The target is histone H1 from a fungus of uncertain classification (Fungi incertae sedis), possibly a single domain of it: MARGSPAKSKKQASPPSHPKYEDMIRDAIVALKERKGSSRQAIKKYILNTYKLPDNAVTNNRLKLAITKGVDKGTFSFVNGKYSS

The starting binder is an antibody Fv with these heavy and light variable domains: VH: EVQLVESGGGVVQPGRSLRLSCAASGFTSSDYAMHWVRQAPGKGLEWVAVIRWGEKKKYYADSVKGRFTISRDNSKSTLYLQMNNLRAEDTAVYYCAREPDDDYYIFPQDLGEFHYWGQGTLVTVSS VL: QSVLTQPPSVSAAPGQKVTISCSGSSSNFEDLLISWYQQLPGTAPKLLIYDNNERPSGIPDRFSGSKSGTSATLGITGLQTGDEADYYCGTPIDNFRSYVFGGGTKLTVL

Backbone model:
């Protein structure tokens, strides 16, 4: 029976070009300082611009995953369509 | 090393219940989404259920909703699938699977990829 | 609603190249991240490709993935008899509440 090895994506050939998505989301929420929280679109826009990431399926899904995981774990709150830390 | 070992399969009559176990080692199970995936004899893979990070959210395929319950006991590092009111179409090999490792080896974490699978346990539902 | 469609079978000779397609309905397919799994006879599935085109450690580069439009493709070059297996595409759906697999493709190495 073949088991997959630990998740070892093909590393970028150099050190990572950006922080972990969870940390980028946290930084975005703090930087936006919106009284009732930040929308996913505002968080995404901040991250793409700040870290020079492409607006493509990989980035969008990794961002969505990190937000979903953070809400599930209690790292982020989601109330009335807005995210806060 | 990560290991997943399923058990609890067997032959049961329609309408009966069975509980599958997946013993997990090499990781903290509450840190990962865990899944059940099944494969009927000669058929393809069918996703069955997920318990997401922690124990807060659980989701099921429509084919098993209301009859199956996913759960886990973090003190025993064990994932469960309680299968009630079993039907012939539930006959399958049942695999437990875990999402990829998180950020300690790679920076982005991919969702939905199943890097780790158990060996499977066979459930046969027949009269 | 079957989201992912694969051909039932493909075949090729040792040393050849083969491709296996995975097609989705058009509306959201471009936004999906497609994974590919290999299932050797009598064994559990193994992840070959994630994020459309990335390989986990230990997967040789003769396995490749791509995605364009409403179709994703697994490519296998330098076919070996040990590559004879079932291959599945898969993707999370419904905001990570569910997962879907394609119907699977049996690869025969002649």

The site is largely helical, centring on the stretch from Ala57 to Lys73, where basic side chains surround the hydrophobic Leu65 and the acidic Asp72. Binder residues carry the prefix H: or L: and are numbered sequentially along each chain, without an antibody numbering scheme; unprefixed residues belong to the target. Nothing here is measured, and every structure and outcome is a computed prediction.

At the outset, H:Trp53 lies against Leu65, Thr68, Lys69, Asp72 and Lys73, while H:Arg52 and H:Lys57 form salt bridges with Asp72. The light chain covers Ala57 to Thr68, mainly through its three CDR loops. Each round modifies the working design, meaning the best one found up to that point.

The first round puts methionine in place of L:Tyr50, and the variant's predicted affinity is lower than that of the starting design. This framework tyrosine has no persistent contact with the target, and the variant cannot be placed with confidence, so the contacts offer no explanation. The tyrosine stays.

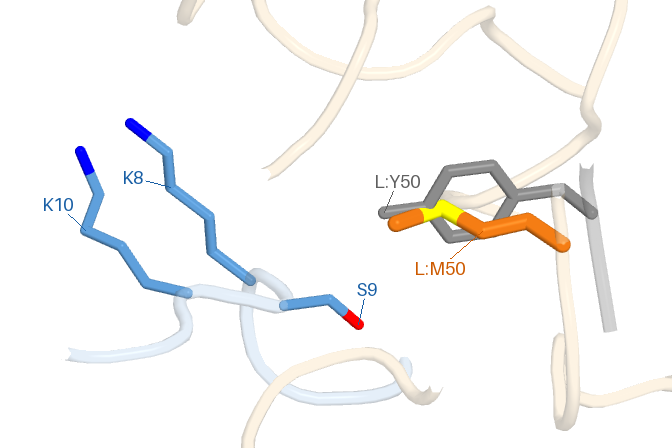
Methionine in place of L:Tyr50 near Lys8, Ser9 and Lys10, with the old side chain gray, the new one orange and target residues blue. The close-ups each come from a single predicted structure, whose polar contacts are dashed; the text counts only contacts that most of the models share.

With alanine in place of H:Asp103 and lysine in place of L:Asp51, the binder is expected to bind far less tightly, and neither change is kept. H:Asp103 in CDR-H3 only grazes Lys20, whereas L:Asp51 in CDR-L2 forms a salt bridge with Arg62. No reliable pose emerges. Setting a positive charge opposite that arginine is the likelier cause, although the two changes are not separated.

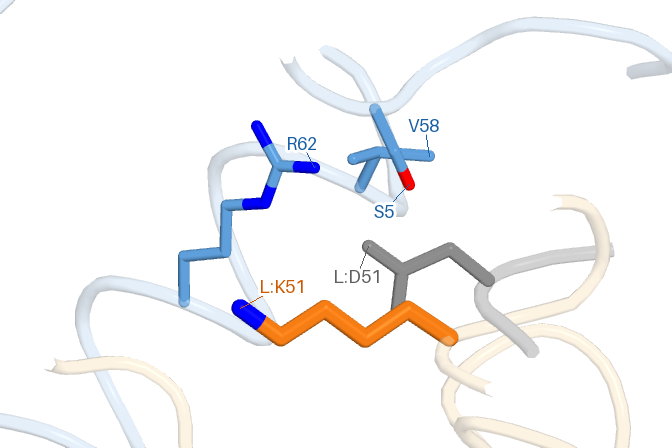
Lysine in place of L:Asp51, shown with Ser5, Val58 and Arg62.

Given threonine in place of H:Tyr116 and glycine in place of L:Asn95, the binder loses predicted affinity, and the pair is discarded. The CDR-H3 tyrosine has no lasting target contact, but L:Asn95 in CDR-L3 rests against Lys64. Glycine removes that side chain and may loosen the loop, though with two changes and an uncertain pose this is conjecture.

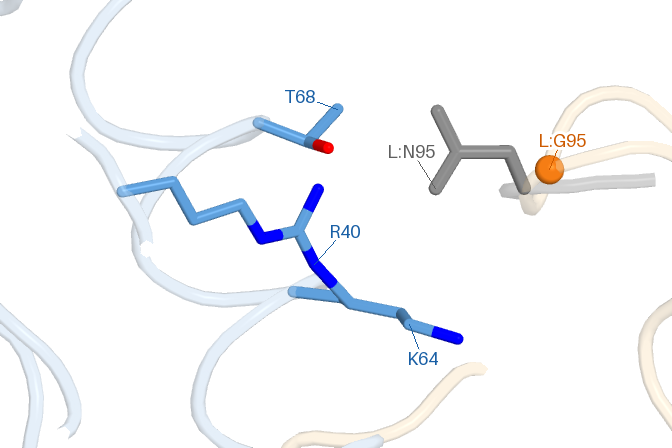
Glycine in place of L:Asn95, shown with Arg40, Lys64 and Thr68.

Aspartate in place of L:Asn28 seems to help binding in the model, and this variant becomes the working design. The binder shifts on the target, yet neither residue at this CDR-L1 position holds a contact. Added negative charge might suit so basic a partner at long range, but no direct interaction accounts for the gain.

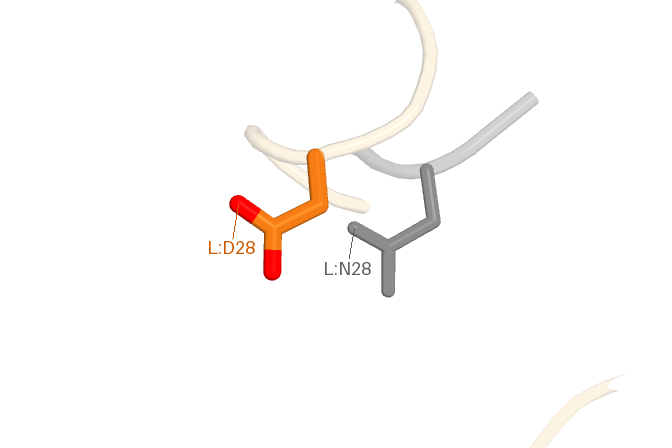
Aspartate in place of L:Asn28, with no target residue near enough to draw.

The next round puts arginine in place of H:Gln109, and its computed consequence for complex formation is a gain, so it is carried forward. The CDR-H3 glutamine brushes Leu65, while the arginine finds no stable partner in an altered pose. The contacts leave this result unexplained, and it cautions against reasoning from net charge alone.

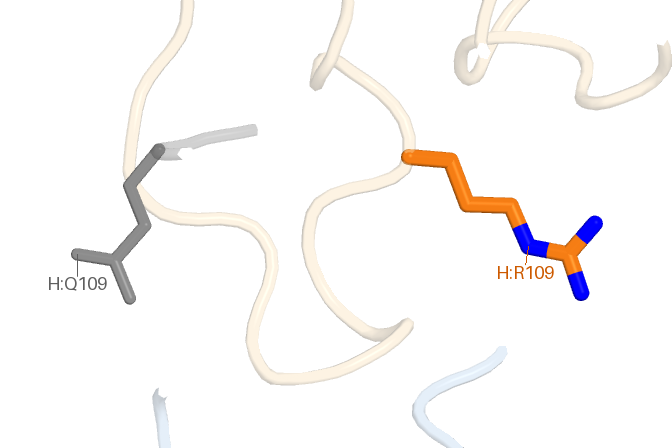
Arginine in place of H:Gln109, with the old binder superposed on the new pose and no target residue within drawing range.

With glutamine in place of H:Asp101, predicted affinity is about the same as that of the working design. The pose moves, but neither side chain engages the target, which suggests that this CDR-H3 charge matters little to the interface. The aspartate is retained.

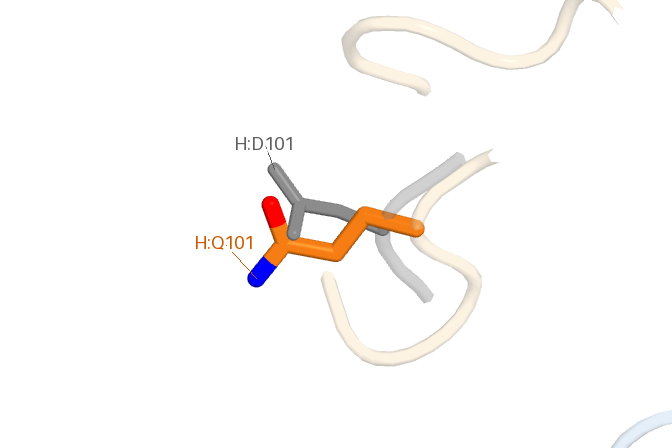
Glutamine in place of H:Asp101, with no target residue close enough to show.

A variant with asparagine in place of H:Ile106 and arginine in place of L:Tyr50 is expected to bind about as tightly as the working design, and is not adopted. H:106 in CDR-H3 has no regular contact before or after. The tyrosine's slight touch on Arg62 disappears, while L:Glu54 gains a salt bridge with that residue as the binder repositions. Small effects may cancel; in this combination, at least, the tyrosine is dispensable.

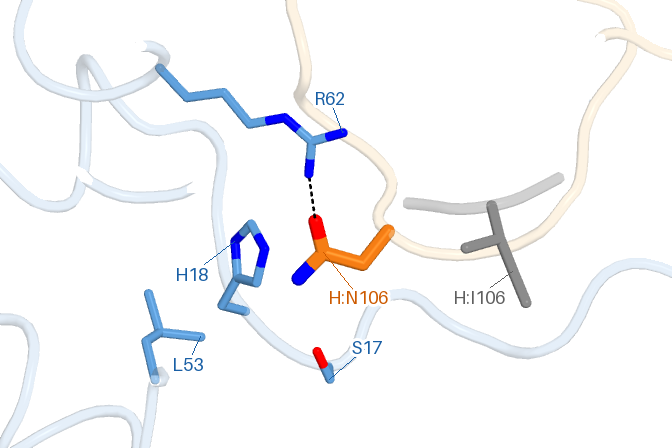
Asparagine in place of H:Ile106, shown with Ser17, His18, Leu53 and Arg62, the old binder superposed on the new pose.

With tyrosine in place of H:Arg52, the binder loses a great deal of predicted affinity, and the change is rejected. The arginine reaches from CDR-H2 to form a salt bridge with Asp72, and the variant has no dependable pose. Tyrosine is large and can donate a hydrogen bond, but it is uncharged, so the charge pairing is probably what is missed.

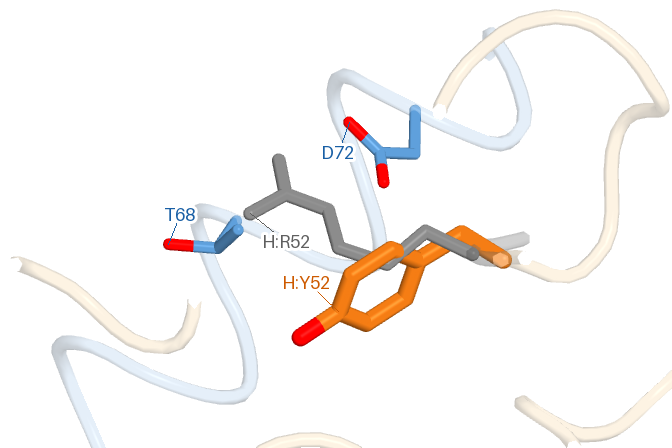
Tyrosine in place of H:Arg52, shown with Thr68 and Asp72, the variant superposed on the earlier design's pose.

Tyrosine in place of both H:Trp53 and H:Lys57 appears to hurt modelled binding, and the working design stands. In the shifted complex, H:Tyr53 retains Asp72 and Lys73 but gives up the tryptophan's contacts with Leu65, Thr68 and Lys69. H:Tyr57 lies against Asp72 without the lysine's salt bridge. Either the smaller ring or the missing charge could weaken the hold of CDR-H2.

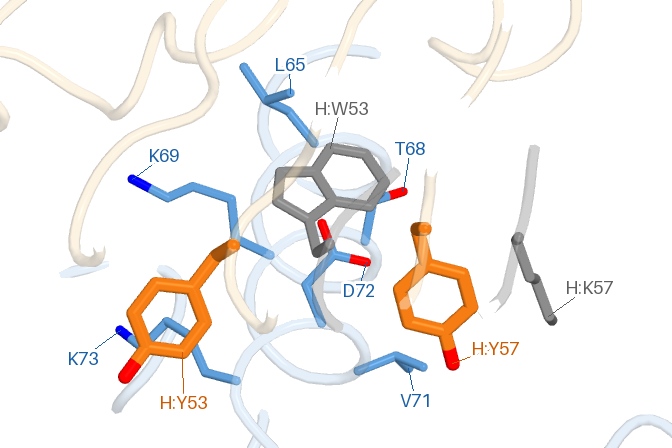
Tyrosine in place of H:Trp53 and H:Lys57, shown with Leu65, Thr68, Lys69, Val71, Asp72 and Lys73.

The following round has glycine in place of L:Asp31 and lysine in place of L:Leu33; the computed consequence is a large loss, and both are dropped. In CDR-L1, the aspartate makes a backbone hydrogen bond with Asn61, and the leucine covers Ala57, Val58 and Asn61. The variant's position is unresolved. Lysine would bring charge to a partly nonpolar patch and glycine could make the loop more mobile, but their shares are unknown.

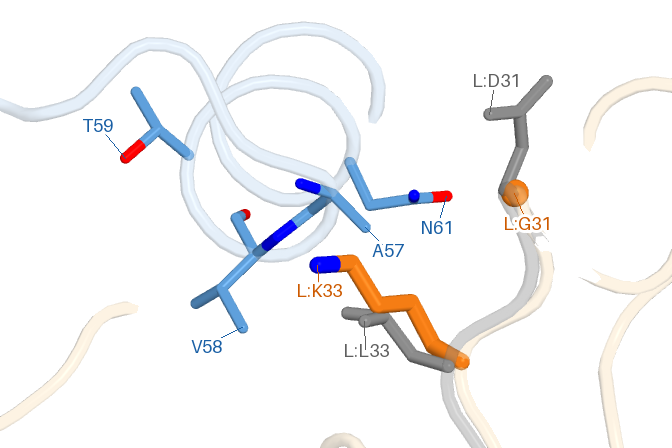
Glycine in place of L:Asp31 and lysine in place of L:Leu33, shown with Ala57, Val58, Thr59 and Asn61, the variant superposed on the earlier design's pose.

With tyrosine in place of H:Trp53 and asparagine in place of L:Ser98, predicted affinity is far lower, and the variant is set aside. No trustworthy pose is found. Since the CDR-L3 serine has no sustained target contact, suspicion falls on the loss of the broad indole ring. Both variants with H:Tyr53 fare poorly, though neither tests it alone.

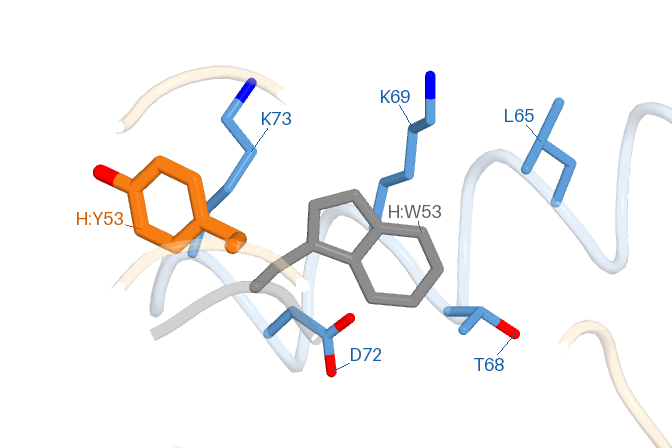
Tyrosine in place of H:Trp53, shown with Leu65, Thr68, Lys69, Asp72 and Lys73.

Taken alone, tyrosine in place of L:Phe96 is predicted to give binding about as tight as that of the working design. The CDR-L3 phenylalanine sits against Lys64, Leu65 and Thr68. After a shift in pose, tyrosine keeps Lys64 and Leu65, loses Thr68 and hydrogen-bonds to the backbone of Asn61. The exchange appears even, and phenylalanine remains.

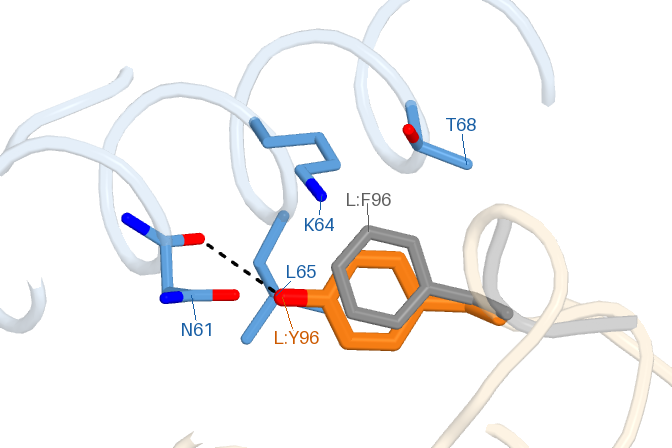
Tyrosine in place of L:Phe96, shown with Asn61, Lys64, Leu65 and Thr68.

With phenylalanine in place of L:Leu33, the binder's computed affinity drops sharply, so leucine is kept. Its fit against Ala57, Val58 and Asn61 gives way to a complex that cannot be modelled with assurance. Because both residues are hydrophobic, shape is the probable issue: a larger, rigid ring may not fit where the branched chain does.

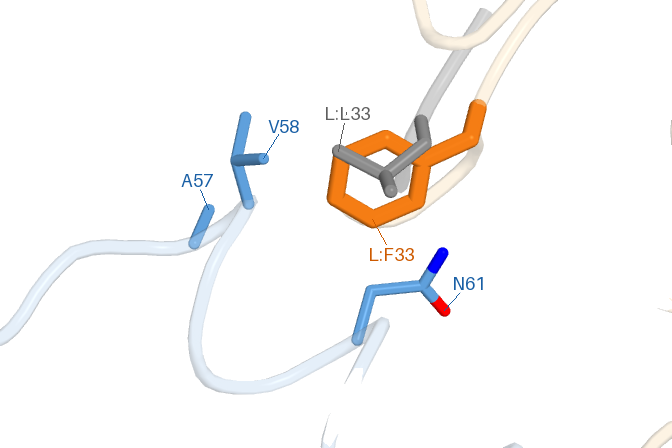
Phenylalanine in place of L:Leu33, shown with Ala57, Val58 and Asn61.

Glutamine in place of H:Ile106, together with aspartate in place of L:Asn95, seems to help predicted binding, and both enter the working design. The pose adjusts, and the glutamine meets Pro16 where isoleucine had no consistent partner. At L:95, what had become a glancing contact with Lys64 turns into a salt bridge. That pairing suits the basic helix, but either change could contribute to the gain.

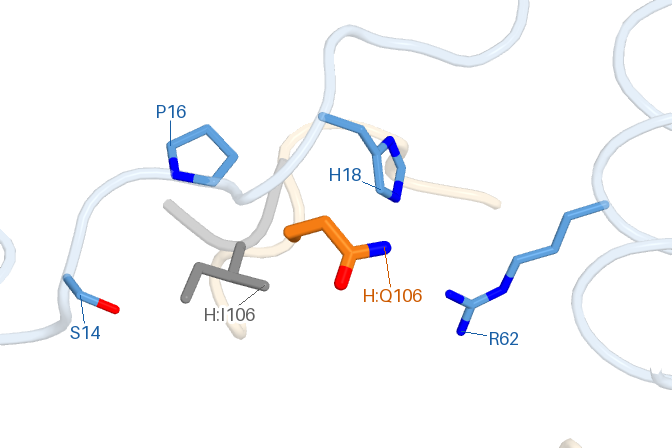
Glutamine in place of H:Ile106, shown with Ser14, Pro16, His18 and Arg62.

Another round puts tyrosine in place of both H:Arg52 and H:Asp102, with a large loss as the modelled consequence; neither is retained. The arginine both lies against Asp72 and pairs with its charge, while the CDR-H3 aspartate has no firm contact at this stage. The variant yields no credible pose. Since H:Tyr52 alone behaves similarly, little can be learned about H:102.

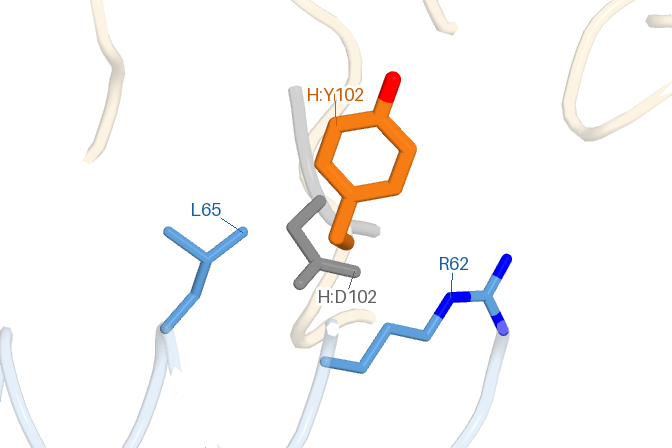
Tyrosine in place of H:Asp102, shown with Arg62 and Leu65.

With phenylalanine in place of L:Leu33 and asparagine in place of L:Asp51, predicted affinity is much lower, and the working design is unchanged. In the displaced complex, the ring keeps Asn61 but not Ala57 or Val58, and the asparagine merely skims Val58, with no bridge to Arg62. H:Lys57 comes to rest on Asp72, but H:Phe107 leaves Pro16 and L:Asp31 loses its hydrogen bond to Asn61. This fits the idea of an ill-fitting ring, whose cost obscures that of the asparagine.

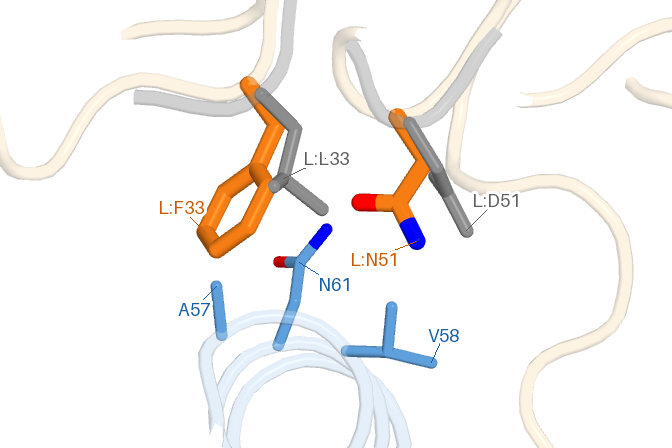
Phenylalanine in place of L:Leu33 and asparagine in place of L:Asp51, shown with Ala57, Val58 and Asn61, the old binder superposed on the new pose.

A variant with glutamate in place of H:Asp31 and histidine in place of H:Asp110 is expected to bind more tightly, and takes over as the working design. In CDR-H1, a backbone hydrogen bond with Lys69 dwindles to a faint contact. In CDR-H3, histidine just reaches Leu65, which the aspartate did not engage. The pose also moves, bringing H:Lys57 against Asp72. These modest differences neither clearly explain the gain nor assign it to one change.

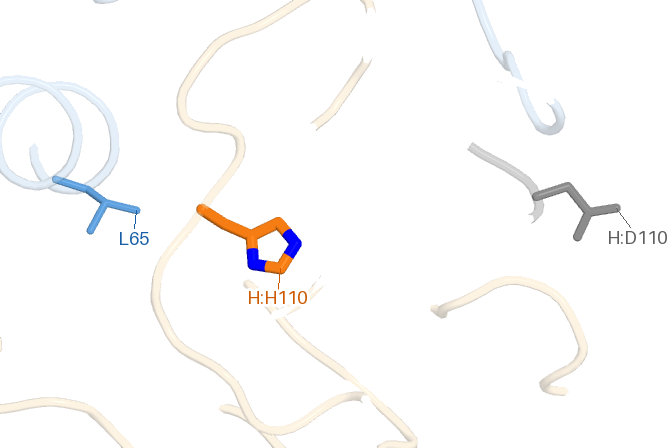
Histidine in place of H:Asp110, shown with Leu65, the old binder superposed on the new pose.

With glutamine in place of H:Arg109, restoring the original residue, the binder essentially keeps its predicted affinity, and the arginine stays. Its marginal contact with Arg62 is exchanged for glutamine lying against Lys20, and H:Asp102 forms a salt bridge with Lys20 in the new pose. The earlier advantage of arginine therefore seems to depend on the surrounding sequence.

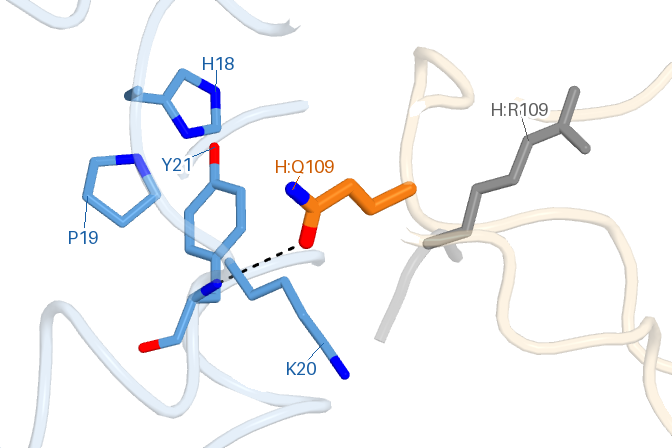
Glutamine in place of H:Arg109, shown with His18, Pro19, Lys20 and Tyr21.

The best design overall carries L:Asp28, L:Asp95, H:Glu31, H:Gln106, H:Arg109 and H:His110. It is predicted to bind far better than the starting design, although confidence in its interface is only moderate.

Its sequence is: VH: EVQLVESGGGVVQPGRSLRLSCAASGFTSSEYAMHWVRQAPGKGLEWVAVIRWGEKKKYYADSVKGRFTISRDNSKSTLYLQMNNLRAEDTAVYYCAREPDDDYYQFPRHLGEFHYWGQGTLVTVSS VL: QSVLTQPPSVSAAPGQKVTISCSGSSSDFEDLLISWYQQLPGTAPKLLIYDNNERPSGIPDRFSGSKSGTSATLGITGLQTGDEADYYCGTPIDDFRSYVFGGGTKLTVL

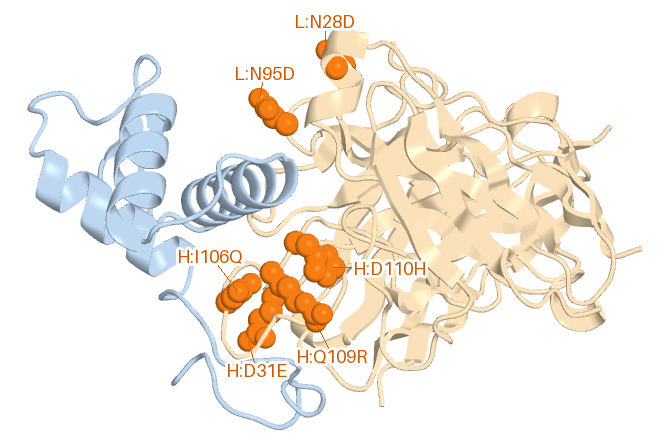
The whole final complex, with the target pale blue, the binder pale orange and side chains that differ from the start as orange spheres.

For this target, the predictions favor a binder that combines close nonpolar packing along the helix with locally matched charges. Asp72 calls for a positive partner at H:52, with H:Lys57 alongside, and the surface from Leu65 to Lys73 appears best covered by tryptophan at H:53. H:Pro108 and H:Leu111 also enclose Leu65, as does L:96, where phenylalanine and tyrosine serve about equally. The patch at Ala57, Val58 and Asn61 favors leucine at L:33, supported by the backbone hydrogen bond from L:Asp31. The basic residues meet aspartates in the final model: Arg62 at L:51, Lys64 at L:95 and Lys69 at H:102, although none of these pairings is tested in isolation.

The clearest things to avoid are tyrosine at H:52 and phenylalanine at L:33, each of which causes a large predicted loss by itself. On the weaker evidence of paired changes, the predictions also disfavor a smaller ring at H:53, lysine at L:33, glycine at L:31 or L:95, and removal or reversal of the charge at L:51. Positions at the edge of the interface, such as L:28 and H:109, can improve predicted binding, but their effects are hard to anticipate from contacts and need checking in each new sequence.